Scientist: The target is a flavodoxin family protein from Bilophila wadsworthia: MINDDFSEDYQRLVSAEAIVWITPVYWHDLAENLKAFLDRLRRCETRRNHFLKGKKSLLVACAGGTGRGAIQCLDRLEDTLGHMDIVAVDRLPIIRFNREYMLPALLGAGRAFAAHIGQTASEEGV

The starting nanobody, numbered sequentially like the target, is: QVQLQESGGGLVQAGGSLRLSCTVSGRISDYYITGWFRQAAGKGREFVAAMRSSDGSTYHTDSVKGRFTISKDSAKNTMYLQMNSLKPEDTAVYYCAHLPGSPFFIVINPLDNWGQGTQVTVSS

Structure prediction before any mutation:
């Protein structure tokens, strides 16, 4: 599935104004298929014009497990994206305990992220 | 690029029903999240309901749970919001949203993500 769709996914990422990364947390690490996708993405960026450099991101980890696993997963995701100079603006763990109150928080984060993207784009144009 | 057109809004008395439609045109990705937001006068835009394309999973905000139902007709590229037992506090402009992506991400592009809105007014 992911290998068949990579070119479309890459074009979506390149043309996007901003990205929200969403990862499940199963084993305190990135899912293997997400890691494979990110490795392929990094290779494409290295061979090409680094189209994703500077792109802003919001990182969300959704755990069936503990909050510690979600934090570790977010840290690894940010590190991997950083190798492509993709910028993490914020990191939001969603776990069983906090799931109910994180929905309002995600909506607030989404609004703040959208405002940040518009503000940064204007400032860069000066 | 995707274009969104809402329809089905109007004036209805409390306790009544409306069905909103959102027709999506253009090239539609295999994976997306689609849904409804609303904005009452003088307030911020608030989440109402969403559906994930891959498995049809739905989510509704607590204030509409049991009254509103999000659904989709894939053959018509149309998403619906069935609104029952309407209350005056449901009065707002309702916007459909379409967020293309993959299982690992969604992308934000203001030109592709929102419709123009449709007014729903519920009189007491």
């Amino acid at each position: 599935m992911i290998n068949d769709d990579f070119s479309e996914d890459y074009q979506r990422l390149v043309s996007a104004e901003a990205i929200v990364w969403i990862t499940p947390v199963y084993w305190h690490d990135l899912a293997e298929n997400l890691k494979a996708f990110l490795d392929r993405l990094r290779r494409c960026e290295t061979r090409r014009n680094h189209f994703l450099k500077g792109k802003k991101s919001l990182l969300v980890a959704c755990a069936g497990g503990t909050g510690r696993g979600a934090i570790q997963c977010l840290d690894r995701l940010e590190d991997t994206l950083g190798h492509m100079d993709i910028v993490a603006v914020d990191r939001l763990p969603i776990i069983r305990f906090n799931r109910e109150y994180m929905l309002p928080a995600l909506l607030g984060a989404g609004r703040a992220f959208a405002a940040h993207i518009g503000q940064t784009a204007s400032e860069e144009g000066v | 690029q995707v274009q969104l057109q809402e329809s089905g809004g109007g004036l209805v008395q409390a306790g009544g029903s409306l069905r909103l439609s959102c027709t999506v045109s253009g090239r539609i990705s295999d994976y997306y999240i689609t849904g409804w937001f609303r904005q009452a006068a003088g307030k911020g835009r608030e989440f109402v309901a969403a559906m994930r394309s891959s498995d049809g999973s739905t989510y509704h905000t607590d204030s509409v749970k049991g009254r509103f139902t999000i659904s989709k007709d894939s053959a018509k590229n149309t998403m619906y919001l069935q609104m029952n037992s309407l209350k005056p506090e449901d009065t707002a402009v309702y916007y459909c949203a379409h967020l293309p992506g993959s299982p690992f991400f969604i992308v934000i592009n203001p030109l592709d993500n929102w419709g123009q809105g449709t007014q729903v007014t519920v009189s007491s």

Colleague: The structures, and whether each mutation helps, harms or preserves binding, are computed rather than measured.

Scientist: Does the F105V/I108Q/P110I mutant outperform the starting design?

Colleague: No, it is predicted to underperform. In the binder's CDR3, F105 rests against the target's D9, L13, I19, W21 and F37, I108 against A18, V20 and F113, and P110 against E17. The mutant has no reliable pose. A smaller group at 105 and a polar one at 108 may weaken hydrophobic packing, but the three effects can't be separated.

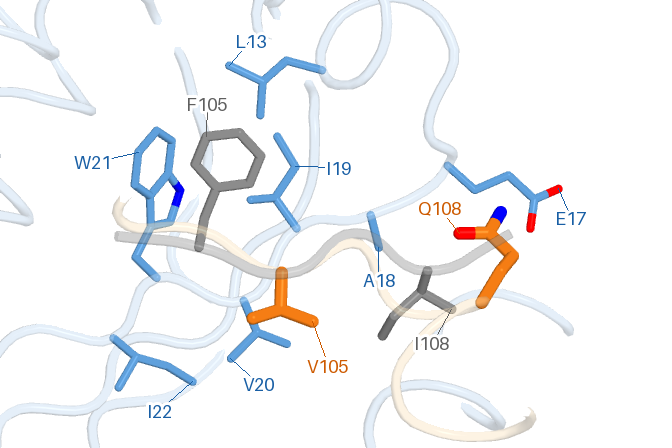
F105V and I108Q near target L13, V20 and W21, with old side chains gray, new ones orange and target residues blue. Dashes in these pictures mark polar contacts in a single prediction; some don't hold up in repeat predictions, and the text doesn't count them.

Scientist: Would ordering D30Y/F105H/I108Y give me a better binder?

Colleague: No, a far worse one by prediction, with no dependable pose. D30, in CDR1, has no consistent target contact to lose. I suspect the other two: histidine is more polar than phenylalanine, and tyrosine may be too bulky for the site I108 fills.

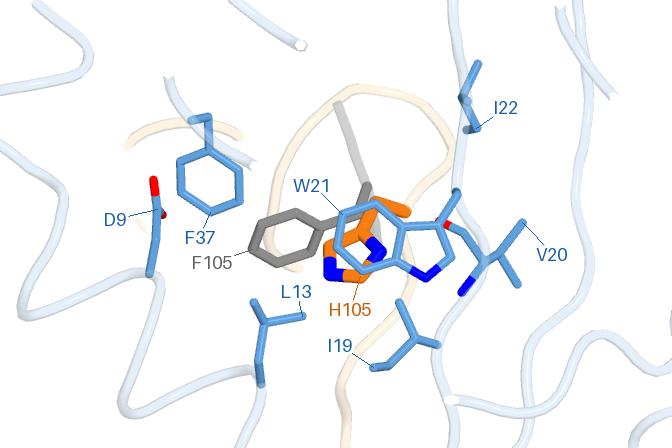
F105H near target L13, W21 and F37, with the mutant laid onto the earlier design's pose.

Scientist: Does N109T/P110V compromise binding?

Colleague: Yes, it is predicted to. The binder's N109 only grazes target S15, while P110 lies against target E17, and the mutant can't be placed with confidence. Proline restricts the backbone, so replacing it may loosen CDR3, though threonine could also contribute.

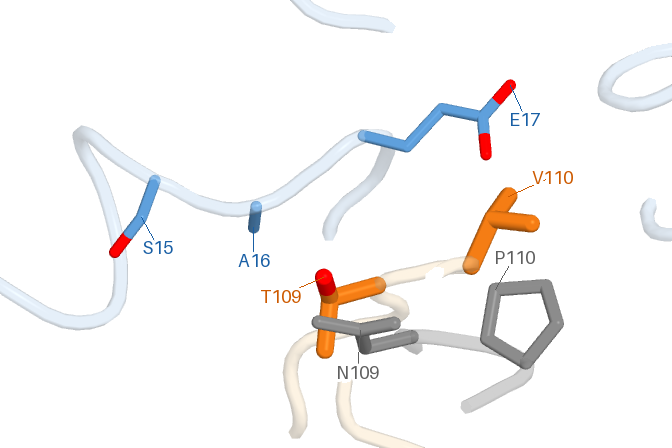
N109T and P110V beside target S15, A16 and E17.

Scientist: How does G101H/F104V affect the bound state?

Colleague: It is predicted to destabilise it. The binder's F104 forms a backbone hydrogen bond with target I22 and sets its ring against N33, L34 and F37, while G101 brushes the target's D9 and R12. The new pose is uncertain. Valine may be too short to replace the ring, or the loop may need glycine's flexibility.

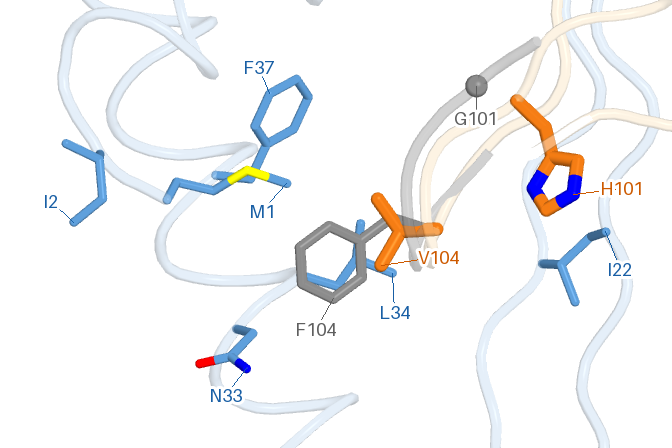
F104V and G101H with target I22, N33, L34 and F37.

Scientist: Will D30E/I108A/N109Q let the binder engage more strongly?

Colleague: No, less strongly in the prediction, and without a trustworthy pose. D30 and N109 make little or no contact, whereas I108 joins its backbone to target E17 and A18 and covers a hydrophobic patch. Alanine could keep those hydrogen bonds but would probably leave the patch underfilled.

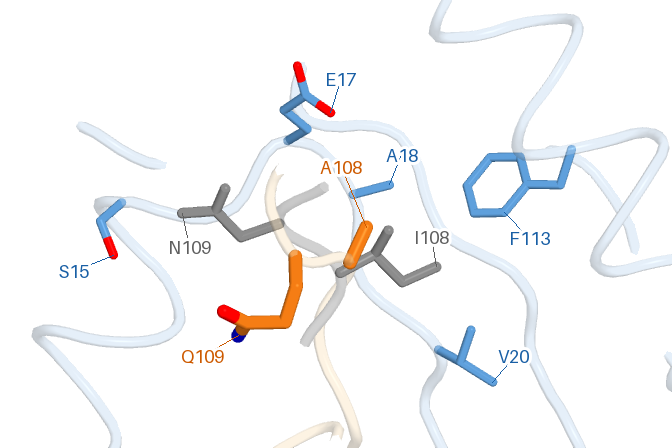
I108A and N109Q near target E17, A18, V20 and F113.

Scientist: Does T34S/I106L outperform the starting design?

Colleague: Yes, it is predicted to, and it becomes the best design so far. Binder position 34, in CDR1, has no stable contact either way. L106 keeps the backbone hydrogen bond to target V20, but its side chain meets I22 instead of V20. The binder's N109 also gains a hydrogen bond to the backbone of target E17. Leucine branches further from the backbone and may seat CDR3 better along this strand, although neither mutation is tested alone.

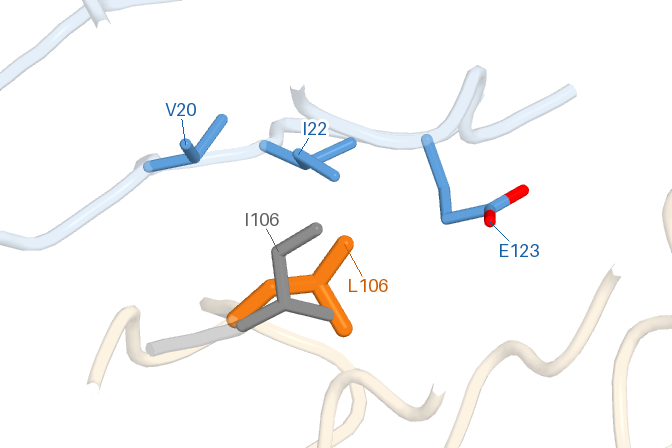
I106L beside target V20 and I22.

Scientist: Would adding Y59F/N109G/P110Q give me a better binder than I have now?

Colleague: No, the prediction is a far worse binder. In CDR2, Y59 leans on target L103, and phenylalanine loses that contact. G109 gives up the hydrogen bond to target E17, and Q110 loses proline's packing there. Replacing asparagine and proline with more flexible residues may also unsettle the loop.

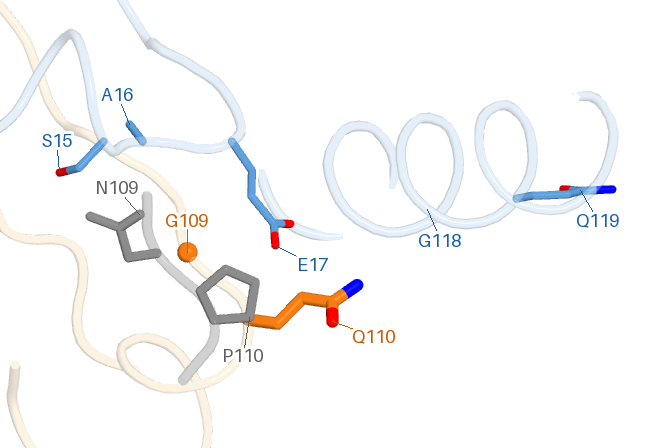
N109G and P110Q near target S15, A16 and E17.

Scientist: Does R27S/Y59L/F104M compromise binding relative to the best design so far?

Colleague: No, it is predicted to match it, and isn't carried forward. Serine drops the salt bridge from CDR1's R27 to target E8. L59 exchanges target L103 for R99, E100 and P104. M104 keeps the backbone bond to target I22 and contact with L34 and F37, losing N33. Elsewhere, the binder's F37, A50 and W114 gain contacts while F47 loses one. Gains may offset losses, and a long hydrophobic chain seems tolerable at 104.

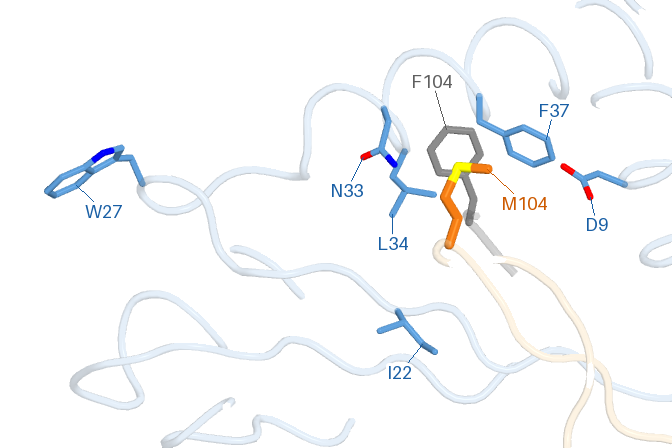
F104M among target I22, N33, L34 and F37.

Scientist: What is the impact of S29A on the bound state?

Colleague: It is predicted to stabilise it, making this the best design so far. Serine and alanine at this CDR1 position both just skim target R12. Further away, the binder's F37 gains contact with target G108, and its Y59 with target Y101. Removing the hydroxyl may act indirectly, since the local contacts don't explain the gain.

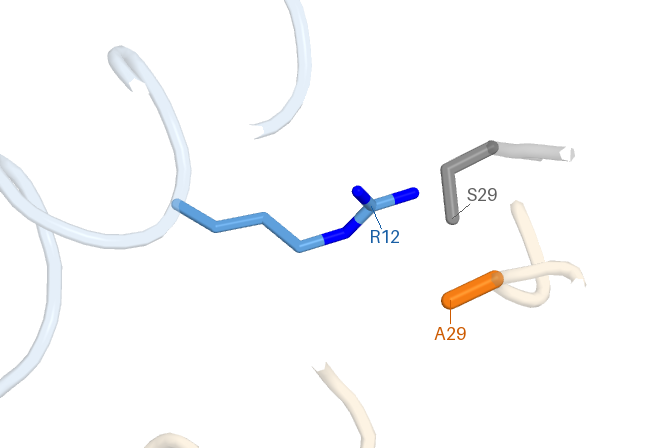
S29A beside target R12.

Scientist: Will D30S make it engage more strongly?

Colleague: No, less strongly, according to the prediction. Neither residue holds a target contact, yet the binder shifts. Its I33 leaves target L103 and L106, while Y59 picks up L103. Its R27 also moves away from the similarly charged target R12, evidently without compensating. Aspartate may help shape CDR1.

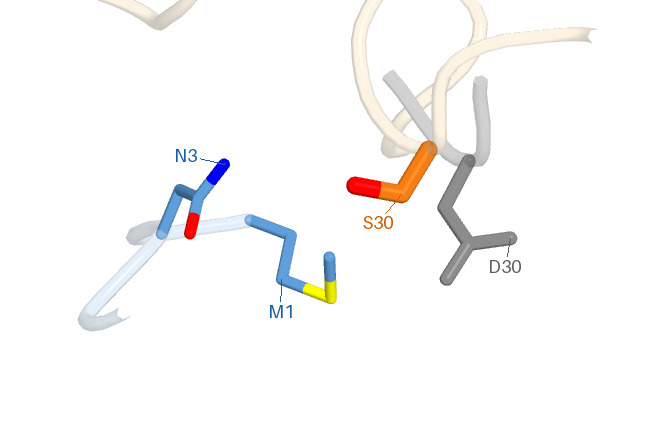
D30S with target M1 and N3, the old binder laid onto the new pose.

Scientist: Does S34F/I108M outperform the best design so far?

Colleague: No, it is predicted to underperform by a wide margin. M108 keeps the backbone bonds and most of the packing, trading target G110 for F113. F34 loses serine's faint contact with target L107, and neighbouring binder I33 comes off target L103 and L106. The large ring may disturb CDR1, so I can't blame methionine alone.

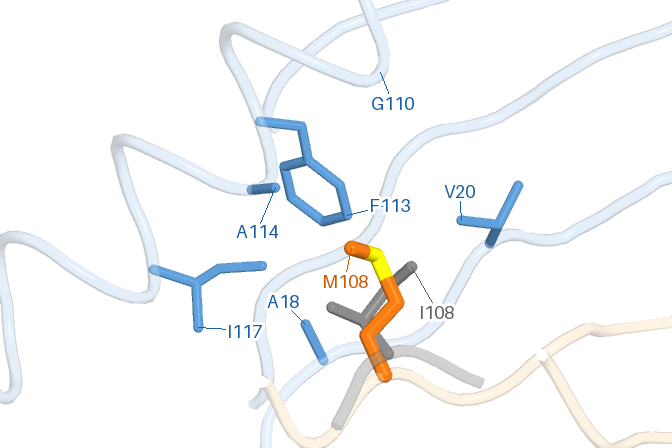
I108M near target A18, V20, G110, F113 and A114.

Scientist: Would ordering A50P get me a better binder?

Colleague: No, a worse one is predicted. A50, in CDR2, sits against target L103, and proline doesn't. The pose moves and binder I33 loses its hold on the same helix, although Y59, V107 and I108 gain contacts. Proline lacks a backbone NH and may distort the strand supporting this face.

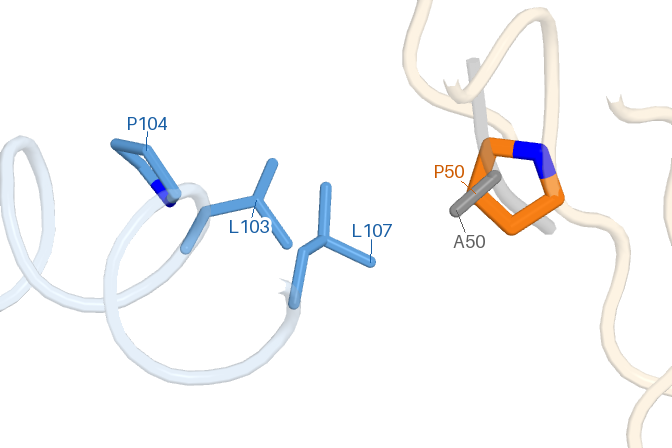
A50P near target L103, P104 and L107.

Scientist: Does R52K/S57D/I108S compromise binding?

Colleague: Yes, severely in the prediction, leaving no credible pose. In CDR2, R52 lies against target L103 and S57 just reaches it. Lysine preserves the positive charge, but aspartate adds a negative one near that leucine. Serine at 108 is small and polar, probably a poor match for target A18, V20 and A114. Any of the three may contribute.

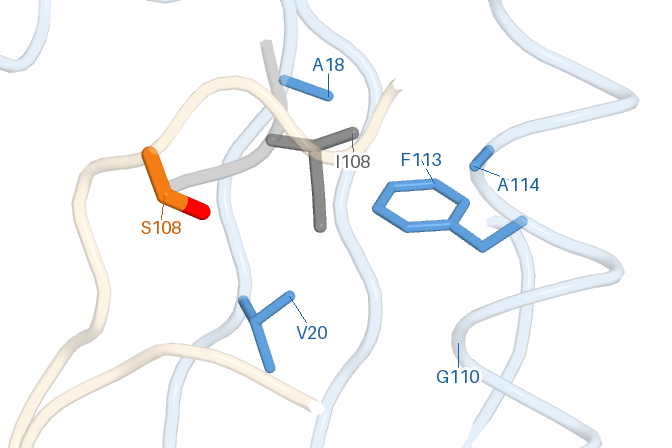
I108S facing target A18, V20, G110, F113 and A114.

Scientist: How would you characterise the impact of I108K?

Colleague: The bound state is predicted to be greatly destabilised, and no convincing pose remains. This single mutation shows that binder position 108 matters in itself. Isoleucine fits among target A18, V20, G110 and A114, where burying lysine's charge would probably be costly.

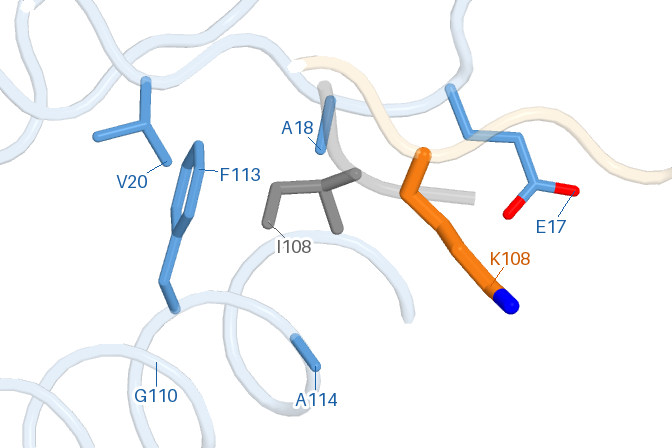
I108K with target E17, A18, V20, G110, F113 and A114.

Scientist: Will R27Y/V107L/L111N let the binder engage more strongly?

Colleague: Yes, more strongly by prediction, so it becomes the best design so far. The binder's R27 pairs with target E8 but sits near the positive R12. Tyrosine gives up the salt bridge, removes the repulsion and rests against R12. In CDR3, L107 keeps valine's contacts with target R12 and A16 and reaches L13 too, while I108 gains target F113. Position 111 stays off the target. The changes at 27 and 107 are both plausible contributors, but neither is isolated.

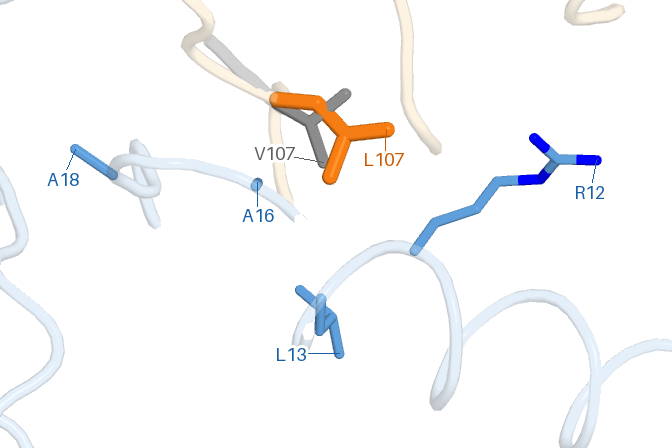
V107L beside target R12, L13, A16 and A18.

Scientist: Does F105D outperform that design?

Colleague: No, it is predicted to fall far behind, with no reliable placement. The binder's phenylalanine nestles among target D9, L13, W21 and F37. Aspartate removes the ring and would put a negative charge in largely hydrophobic surroundings, near another aspartate. That fits the poorer predictions for the mutants carrying valine or histidine here.

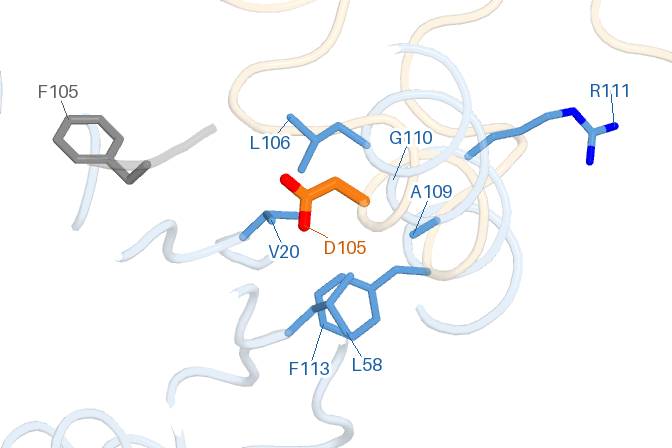
F105D with target V20, L58, L106 and F113, the mutant laid onto the earlier design's pose.

Scientist: Would S34Y/G35D/N109H be a better binder to order?

Colleague: No, it is predicted to be far worse, and its pose is unresolved. The binder's S34 and G35 lightly touch target L107, so a bulky ring and a charge may not fit there. Histidine may also forfeit N109's hydrogen bond to the backbone of target E17. Their shares are unknown.

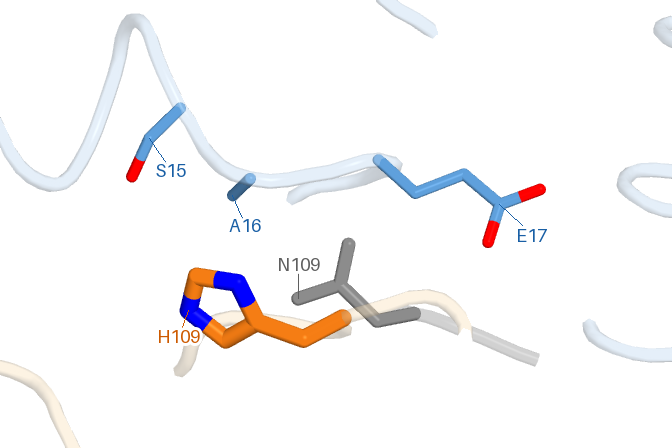
N109H near target S15, A16 and E17.

Scientist: Does Y59N compromise binding?

Colleague: Yes, it is predicted to. The binder's tyrosine spreads over target E100, Y101 and P104. Asparagine trades that for a hydrogen bond to the backbone of E100, and binder F37 loses target R111. The polar bond apparently can't replace broad packing, which leucine supplied in the mutant that held level.

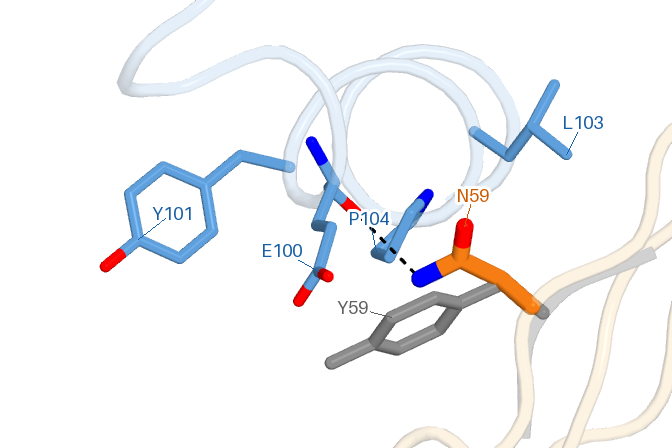
Y59N near target E100, Y101, L103 and P104.

Scientist: Which design is best overall?

Colleague: The one carrying R27Y/S29A/T34S/I106L/V107L/L111N. It is predicted to bind far better than the start, with a confidently modelled interface: QVQLQESGGGLVQAGGSLRLSCTVSGYIADYYISGWFRQAAGKGREFVAAMRSSDGSTYHTDSVKGRFTISKDSAKNTMYLQMNSLKPEDTAVYYCAHLPGSPFFLLINPNDNWGQGTQVTVSS

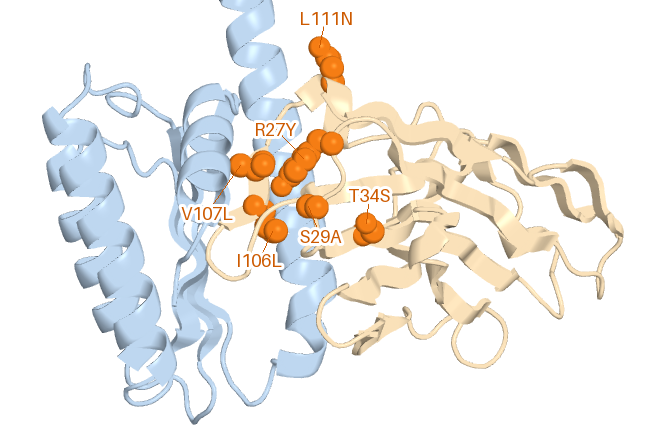
The final complex, with the target pale blue, the binder pale orange and side chains that differ from the start as orange spheres.

Scientist: So what does this target want from a binder?

Colleague: The predictions favor a CDR3 that pairs its backbone with the target's strand from E17 to I22, using binder positions 104, 106 and 108. Its side chains should be hydrophobic: phenylalanine or perhaps methionine at 104, phenylalanine at 105, leucine at 106 and 107, and isoleucine at 108. Keep N109 and P110 beside target E17.

They also favor covering the target's helical stretch from E100 to R111 with the binder's I33, F37, F47, A50, R52 and a large, packing side chain at 59. In CDR1, they favor tyrosine at 27 against target R12, alanine at 29, aspartate at 30 and small residues at 34 and 35.

Above all, they argue against charge at binder positions 105 and 108. Also avoid proline at 50, asparagine at 59 and, less certainly, small or polar replacements for the hydrophobic CDR3 residues.